# Substitutions in an antibody against universal stress protein G

Target, bacterial universal stress protein G: MYKTIIMPVDVFEMELSDKAIRHAEFLAQQDGVIHLLHVLPGSASMSLHRFAADVRRFEEHLQHEAETRLQTMVGHFSIDPSRIKTHVRFGSVRDVVNEMAKSWMRMSW

Starting antibody Fv: VH: QVQLVQSGAEVKKPGASVKVSCKASGYIVIFYYMHWVRQAPGQGLEWMGRISPYFGRIKYAPRLQDRVTMTRDTSTSTVYMELSSLRSEDTAVYYCARTDVNLESDYWGQGTTVTVSS VL: DVVMTQSPLSLPVTLGQPASISCKSSQSLLNLLNEMLLHWFQQRPGQSPRRLIYKASNRASGVPDRFSGSGSGTDFTLKISRVEAEDVGVYYCMQSVQIPYTFGQGTRLEIK

Predicted starting complex, target first:
């Protein structure tokens, strides 16, 4: 598997269009994999320790919602769903994308 | 019980600024969107902007973006809207409103009347 | 900006009779989550607005079942099956598909 497309999306403030989906499919060509990625702010990046339990419950809720919304977006692609992977991560988009790319380089086939 | 209580009425001259407060209780303010919506006398509703949950990313209505500032103070559970360079057409009732991330519910403050007169 | 157009702007209704309010948008309100981001609000005289319907057809909590929403794409309808005295007020549709969020002009419902 040589073509990997990371497509960061904001499933809570959706500004993505059908054109962006078609463009990602074009870049993936016939055998590439599209990774839909939603990045949530993490509790480690916020000073909210006095609300730790509530913050954890809220993050779990947002993670579940984001997972569901990403799965719904898969249906808007015309390529085989097996070529679309969904990811919910915490942190910053830049750091998460870099870590995903590093991890795939270690899994070279 | 969720409650949004706004600051009192303001009378301002053209060119001044106004800062309206919205104190939230009964919930953790960073888990919800907070919007500002205004209504001129006898007119409809105009969305002014909102603060997102968590880090509080702010989006303003483009036609107001150079005059409006929205802030959130998590320690006091209070959200503020400041409108500068006031004009007579800014005379309105200003509402804060909370919405959840699924857009299923809302709670509105009682409104703050801002009157701009020369 | 997405333009929201309501009709009628004035709606006199006899108590106990149905009422229907139309809202049309200048573009589709469907997002990539298959959500119709059209919402209905009620503003009773002297009160703050409140959400009646979210995402075109879902009643908000505490809203009587005589209120219903329908429609898709660019054409939406709010219906009140039997108008009651407490239903007097102004009704607004609003889109949240893109910034700035925009309201219709409002429909004033009155008992005749």

The site includes an acidic loop around M14, a loop running through P41 and F51, and helices bearing F58, L62, R69 and H76. Binder residues carry H: (heavy) or L: (light), target residues have no prefix, and numbering is sequential along each chain. All structures and binding outcomes here are computed rather than measured.

## H:Y33W/H:R50K/H:S52H/H:R57S

Q: Which direction does predicted binding move with these substitutions?

A: Sharply downward from the start. Originally, H:R50 forms a salt bridge with E13 and H:S52 hydrogen-bonds to it, while H:Y33 and H:R57 graze it. The variant cannot be placed reliably, so crowding by the larger rings is only a possibility.

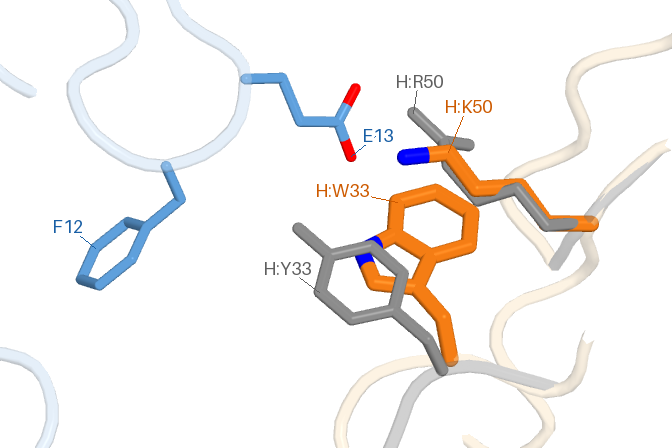
H:Y33W/H:R50K laid onto the earlier pose near F12 and E13, with old side chains gray, new ones orange and target residues blue. Dashes in these pictures mark polar contacts in a single prediction; the description keeps to bonds found in a majority of the models.

## H:S52A/H:R57E/L:L32V

Q: In your view, does this variant stick better to the target?

A: No, predicted binding worsens. H:A52 cannot keep the hydrogen bond to E13, and H:E57 puts a negative charge beside that glutamate, probably repelling it. L:V32 retains the leucine's contacts, making it a less likely cause.

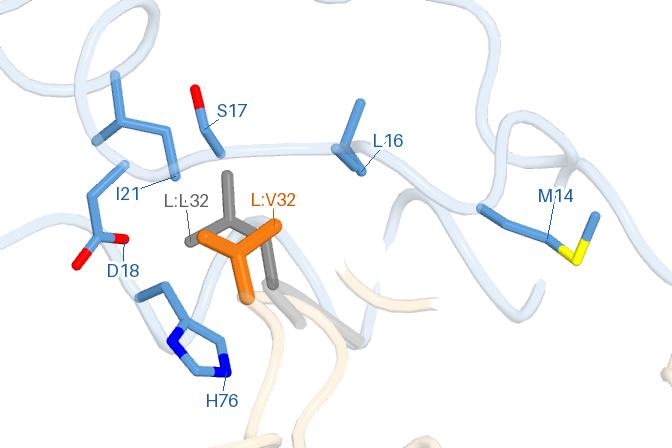
L:L32V with L16, S17, D18, I21 and H76.

## H:I28Y/H:N102S

Q: Is this pair affinity-enhancing, affinity-reducing or affinity-neutral?

A: Affinity-reducing, as modelled. H:Y28 keeps F51 and trades D54 for L48, V55 and F58, while H:S102 loses the asparagine's hydrogen bond to R69. That loss may outweigh the new packing, though neither substitution is tested alone.

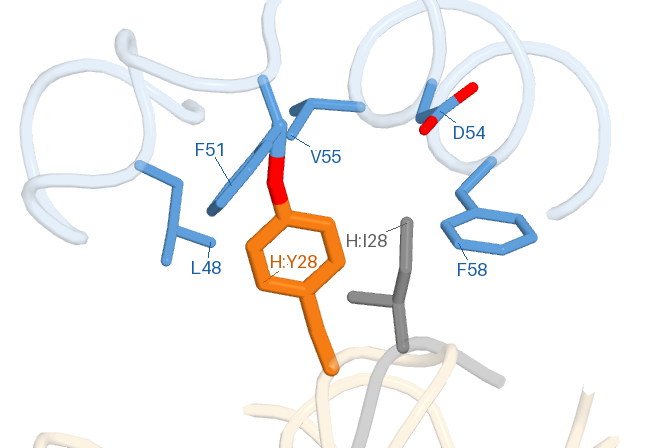
H:I28Y with L48, F51, D54, V55 and F58.

## H:R50K/H:Y54I/L:N31H/L:N34E

Q: Which bin fits this variant: stronger binder, weaker binder or no change?

A: Weaker binder, by prediction, so the starting design stays. H:I54 keeps P41 and F58 but loses M46 and the hydrogen bond to E59, and H:K50 lets go of E13. L:H31 gains a hydrogen bond to the M14 backbone, and L:E34 exchanges H76 for a salt bridge with R69, apparently without compensating.

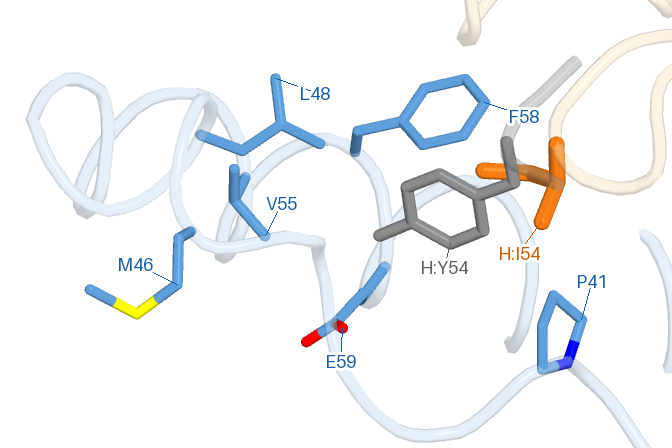
H:Y54I with P41, M46, F58 and E59.

## H:F31M/H:R50A

Q: What is this pair's predicted effect on binding?

A: Positive. H:M31 keeps F58 but gives up D54 and V55. H:A50 packs against M14 where arginine bridged to E13, and H:K59 takes over that bridge. H:Y33 also meets M14, so better burial of this methionine may help. Both substitutions enter the best design so far.

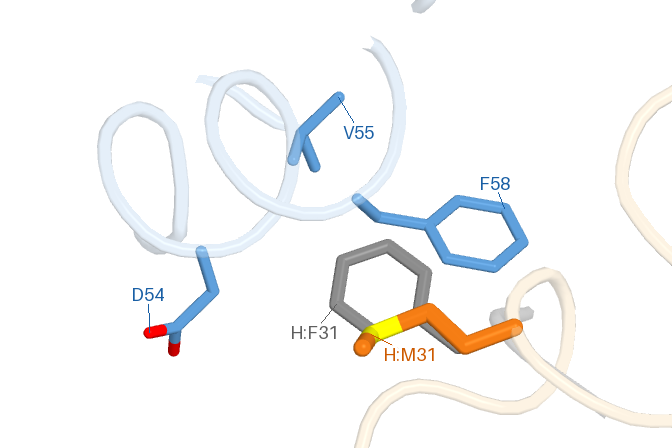
H:F31M with D54, V55 and F58.

## H:A50R/L:V97I

Q: Should I expect this pair to leave binding intact, or change it?

A: Expect a change for the worse. H:R50 returns to E13, displacing H:K59, and packing on M14 from H:50 and H:Y33 disappears. L:I97 loses the valine's faint contact with M14 and E15. Uncovering M14 is a plausible cost, and the pair is dropped.

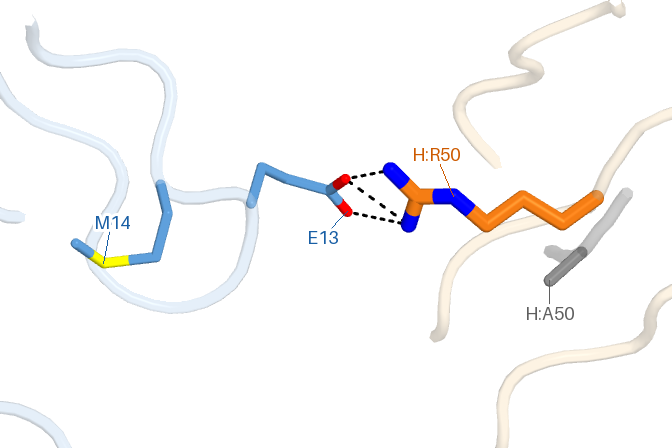
H:A50R with E13 and M14.

## H:Y54R/H:K59S/H:N102L

Q: Which way does binding move with this variant?

A: Nowhere much; the prediction stays about flat. H:R54 abandons the tyrosine's contacts with P41, F58, E59 and L62, and H:S59 loses the E13 salt bridge. H:L102 replaces hydrogen bonds to H61 and E65 with packing along that helix, perhaps offsetting the losses. The pose also shifts, blurring each contribution. Nothing is carried forward.

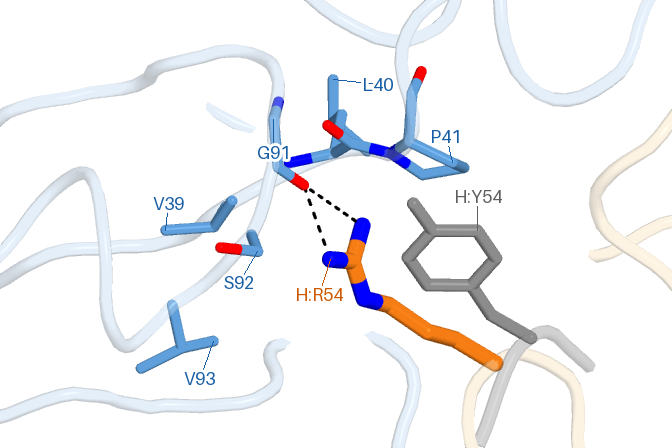
H:Y54R near V39, P41 and V93, with the old binder laid onto the new pose.

## H:A50R/L:Q98K/L:I99Y/L:Y101P

Q: Would you say these substitutions make the antibody stick better?

A: Yes, they improve predicted binding, and all are kept. L:K98 adds a salt bridge to the glutamine's packing against E15, a plausible gain on this acidic loop. L:Y99 preserves a backbone hydrogen bond to E15, while L:P101 still lies against M14 without the tyrosine's hydrogen bond. H:R50 now packs against M14 instead of pairing with E13, suggesting that its value depends on its neighbours.

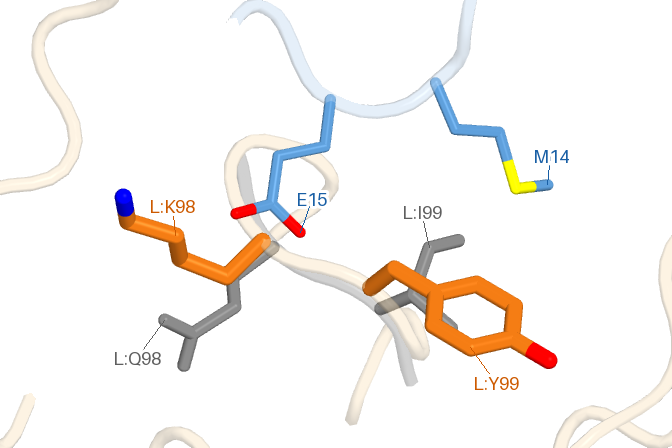
L:Q98K/L:I99Y with M14 and E15.

## H:I28N/H:P53I/H:R57K

Q: How would you categorise this variant's effect on affinity?

A: Affinity-enhancing, as computed; it becomes the best design so far. Where isoleucine only packed against F51 and D54, H:N28 hydrogen-bonds to the target backbone at L48 and R50 and rests against F51 and V55. Its amide may anchor this loop, and nearby H:M31 and H:Y32 gain packing. H:I53, like the proline, makes no lasting contact, and H:K57 keeps a salt bridge with D10 while releasing E13.

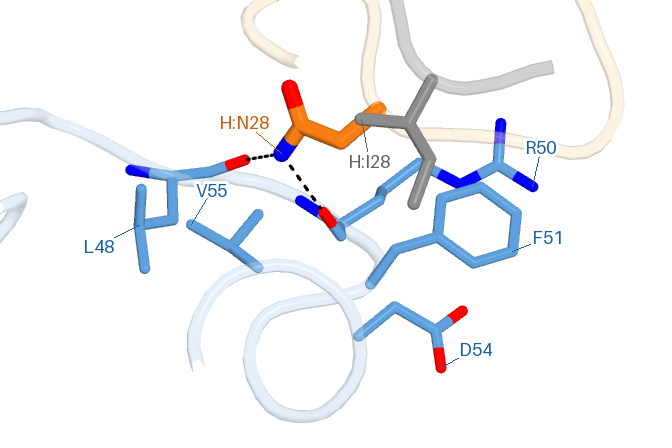
H:I28N with target residues L48, R50, F51, D54 and V55.

## H:Y32L/H:F55I/L:L32N/L:K98S

Q: Does this variant sort as a stronger binder, a weaker binder or no change?

A: A far weaker binder is predicted, with no trustworthy pose. Beforehand, H:Y32 covers F58, H:F55 sits among F12, L40, P41 and L62, L:L32 lies against L16 and H76, and L:K98 pairs with E15. Disturbing these separate patches together probably removes too much support.

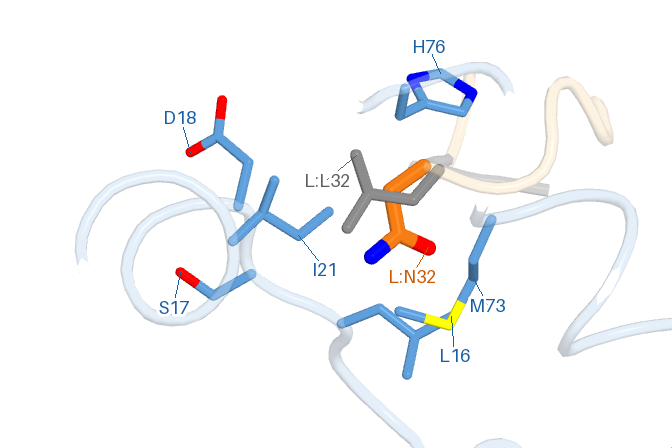
L:L32N laid onto the earlier pose near L16, S17, D18 and H76.

## H:G26E/H:Y54F/L:K98R

Q: Briefly, what is the modelled effect of these substitutions on binding?

A: Strongly negative. Lacking the hydroxyl, H:F54 loses the hydrogen bonds to E59 and the G42 backbone, along with packing against M46. H:N28 also loses its bonds to the target backbone. H:E26, like glycine, only skims F51, and L:R98 keeps the E15 bridge, so the missing hydroxyl is the likeliest cause, though it is not isolated.

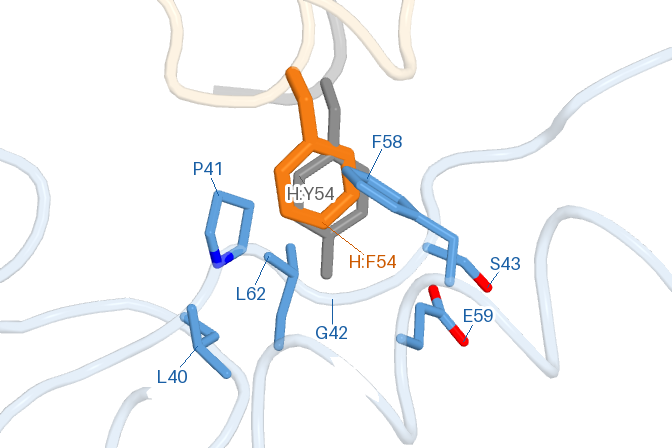
H:Y54F with P41, G42, F58, E59 and L62.

## H:G56Q/H:K57R/H:E104R/L:P101Y

Q: Is binding expected to stay intact with this variant, or change?

A: It is expected to change for the worse. H:Q56 gains a hydrogen bond to S45 and packing against M46, H:R57 keeps D10, and H:104 stays out of steady contact. However, L:Y101 loses the proline's contact with M14, and H:N28 lets go of its loop. These losses seem to outweigh the gains.

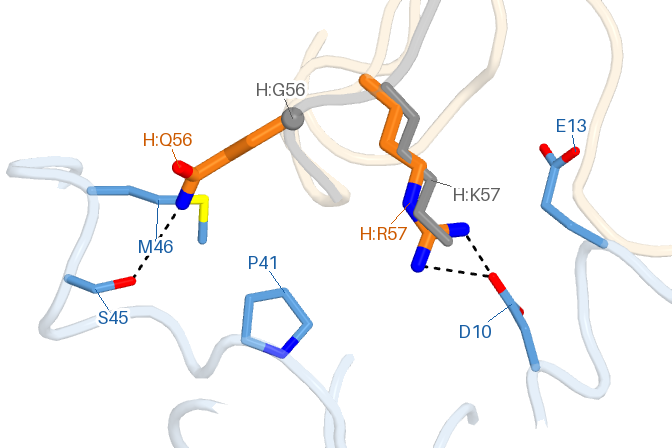
H:G56Q/H:K57R with D10, E13, S45 and M46.

## H:Y33M/H:Y54W/H:F55I/L:P101V

Q: In which direction do these substitutions move predicted binding?

A: Steeply downward. H:W54 retains only P41 from the tyrosine's network, and H:I55 leaves the hydrophobic patch that phenylalanine filled. H:M33 still brushes F12, and L:V101 still meets M14. This suggests that H:54 and H:55 need the right shape as well as hydrophobicity.

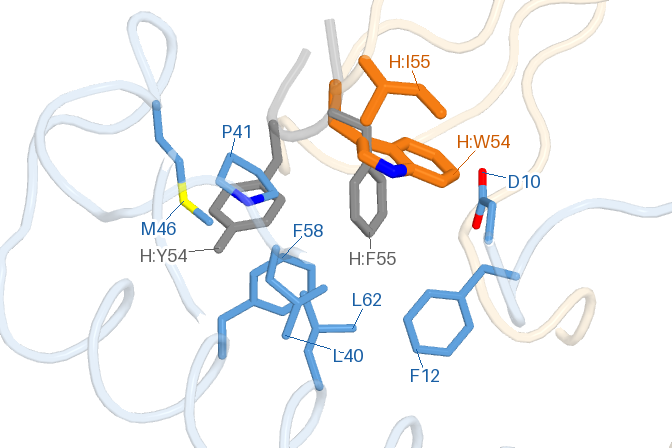
H:Y54W/H:F55I with F12, L40, P41, F58 and L62.

## H:M31G/H:K59R

Q: I would appreciate your view: does this pair make the binder stick better?

A: No, it makes predicted binding much worse. Glycine has no side chain to replace methionine against D54, V55 and F58, and H:N28 loses its hydrogen bonds, perhaps because the binder loop loosens. H:R59 preserves the E13 salt bridge, so suspicion falls mainly on H:M31G.

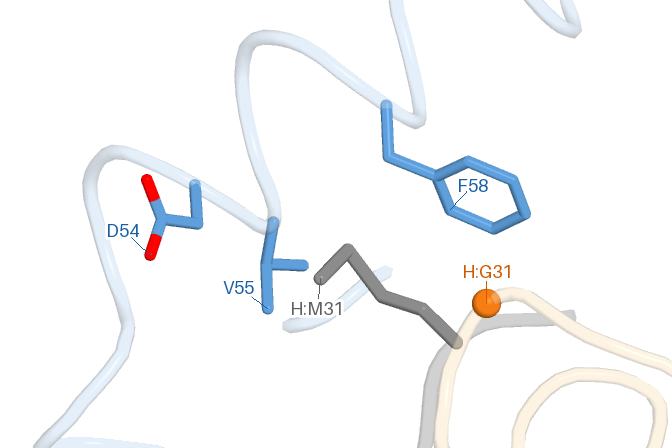
H:M31G with D54, V55 and F58.

## H:Y33R/H:V101T

Q: Which category fits this pair: affinity-enhancing, affinity-reducing or affinity-neutral?

A: Strongly affinity-reducing, by prediction. H:T101 keeps the backbone hydrogen bond to R69 but loses valine's packing against F12 and L62, where a hydroxyl probably fits poorly. H:R33 hydrogen-bonds to the backbone of F12, a residue the tyrosine hardly reached, but H:N28 loses L48 and H:Y32 loses F58.

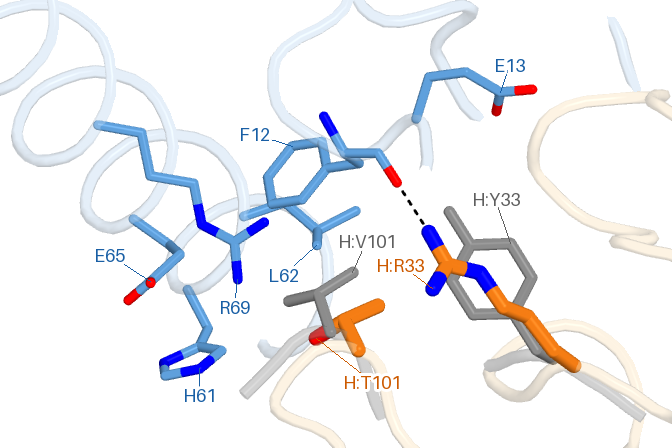
H:Y33R/H:V101T with F12, L62 and R69.

## What this target wants from a binder

The best design overall: VH: QVQLVQSGAEVKKPGASVKVSCKASGYNVIMYYMHWVRQAPGQGLEWMGRISIYFGKIKYAPRLQDRVTMTRDTSTSTVYMELSSLRSEDTAVYYCARTDVNLESDYWGQGTTVTVSS VL: DVVMTQSPLSLPVTLGQPASISCKSSQSLLNLLNEMLLHWFQQRPGQSPRRLIYKASNRASGVPDRFSGSGSGTDFTLKISRVEAEDVGVYYCMQSVKYPPTFGQGTRLEIK

It carries H:I28N/H:F31M/H:P53I/H:R57K and L:Q98K/L:I99Y/L:Y101P. It is predicted to bind far better than the start, with a confidently modelled interface.

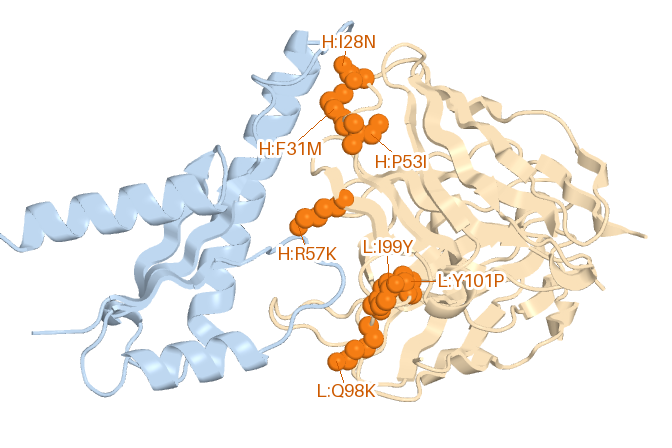
The final complex, with the target pale blue, the binder pale orange and side chains that differ from the start as orange spheres.

The predictions favor a closely fitted hydrophobic centre: tyrosine at H:54, hydrogen-bonding to G42 and E59, with phenylalanine at H:55 and valine at H:101 against F12 and L62. Beside it, they favor methionine at H:31 on the F58 helix and an amide at H:28 that reaches the target backbone.

Along the acidic loop, they favor lysines at H:57, H:59 and L:98, facing D10, E13 and E15 respectively, while H:W47, H:R50 and L:P101 cover M14. L:L32, L:L33 and L:N34 hold the edge around L16 and H76.

Because the substitutions come in groups, these individual preferences are inferences. The predictions argue against adding negative charge beside E13, replacing the aromatics at H:54 and H:55, stripping H:31 of its side chain, or making H:101 polar.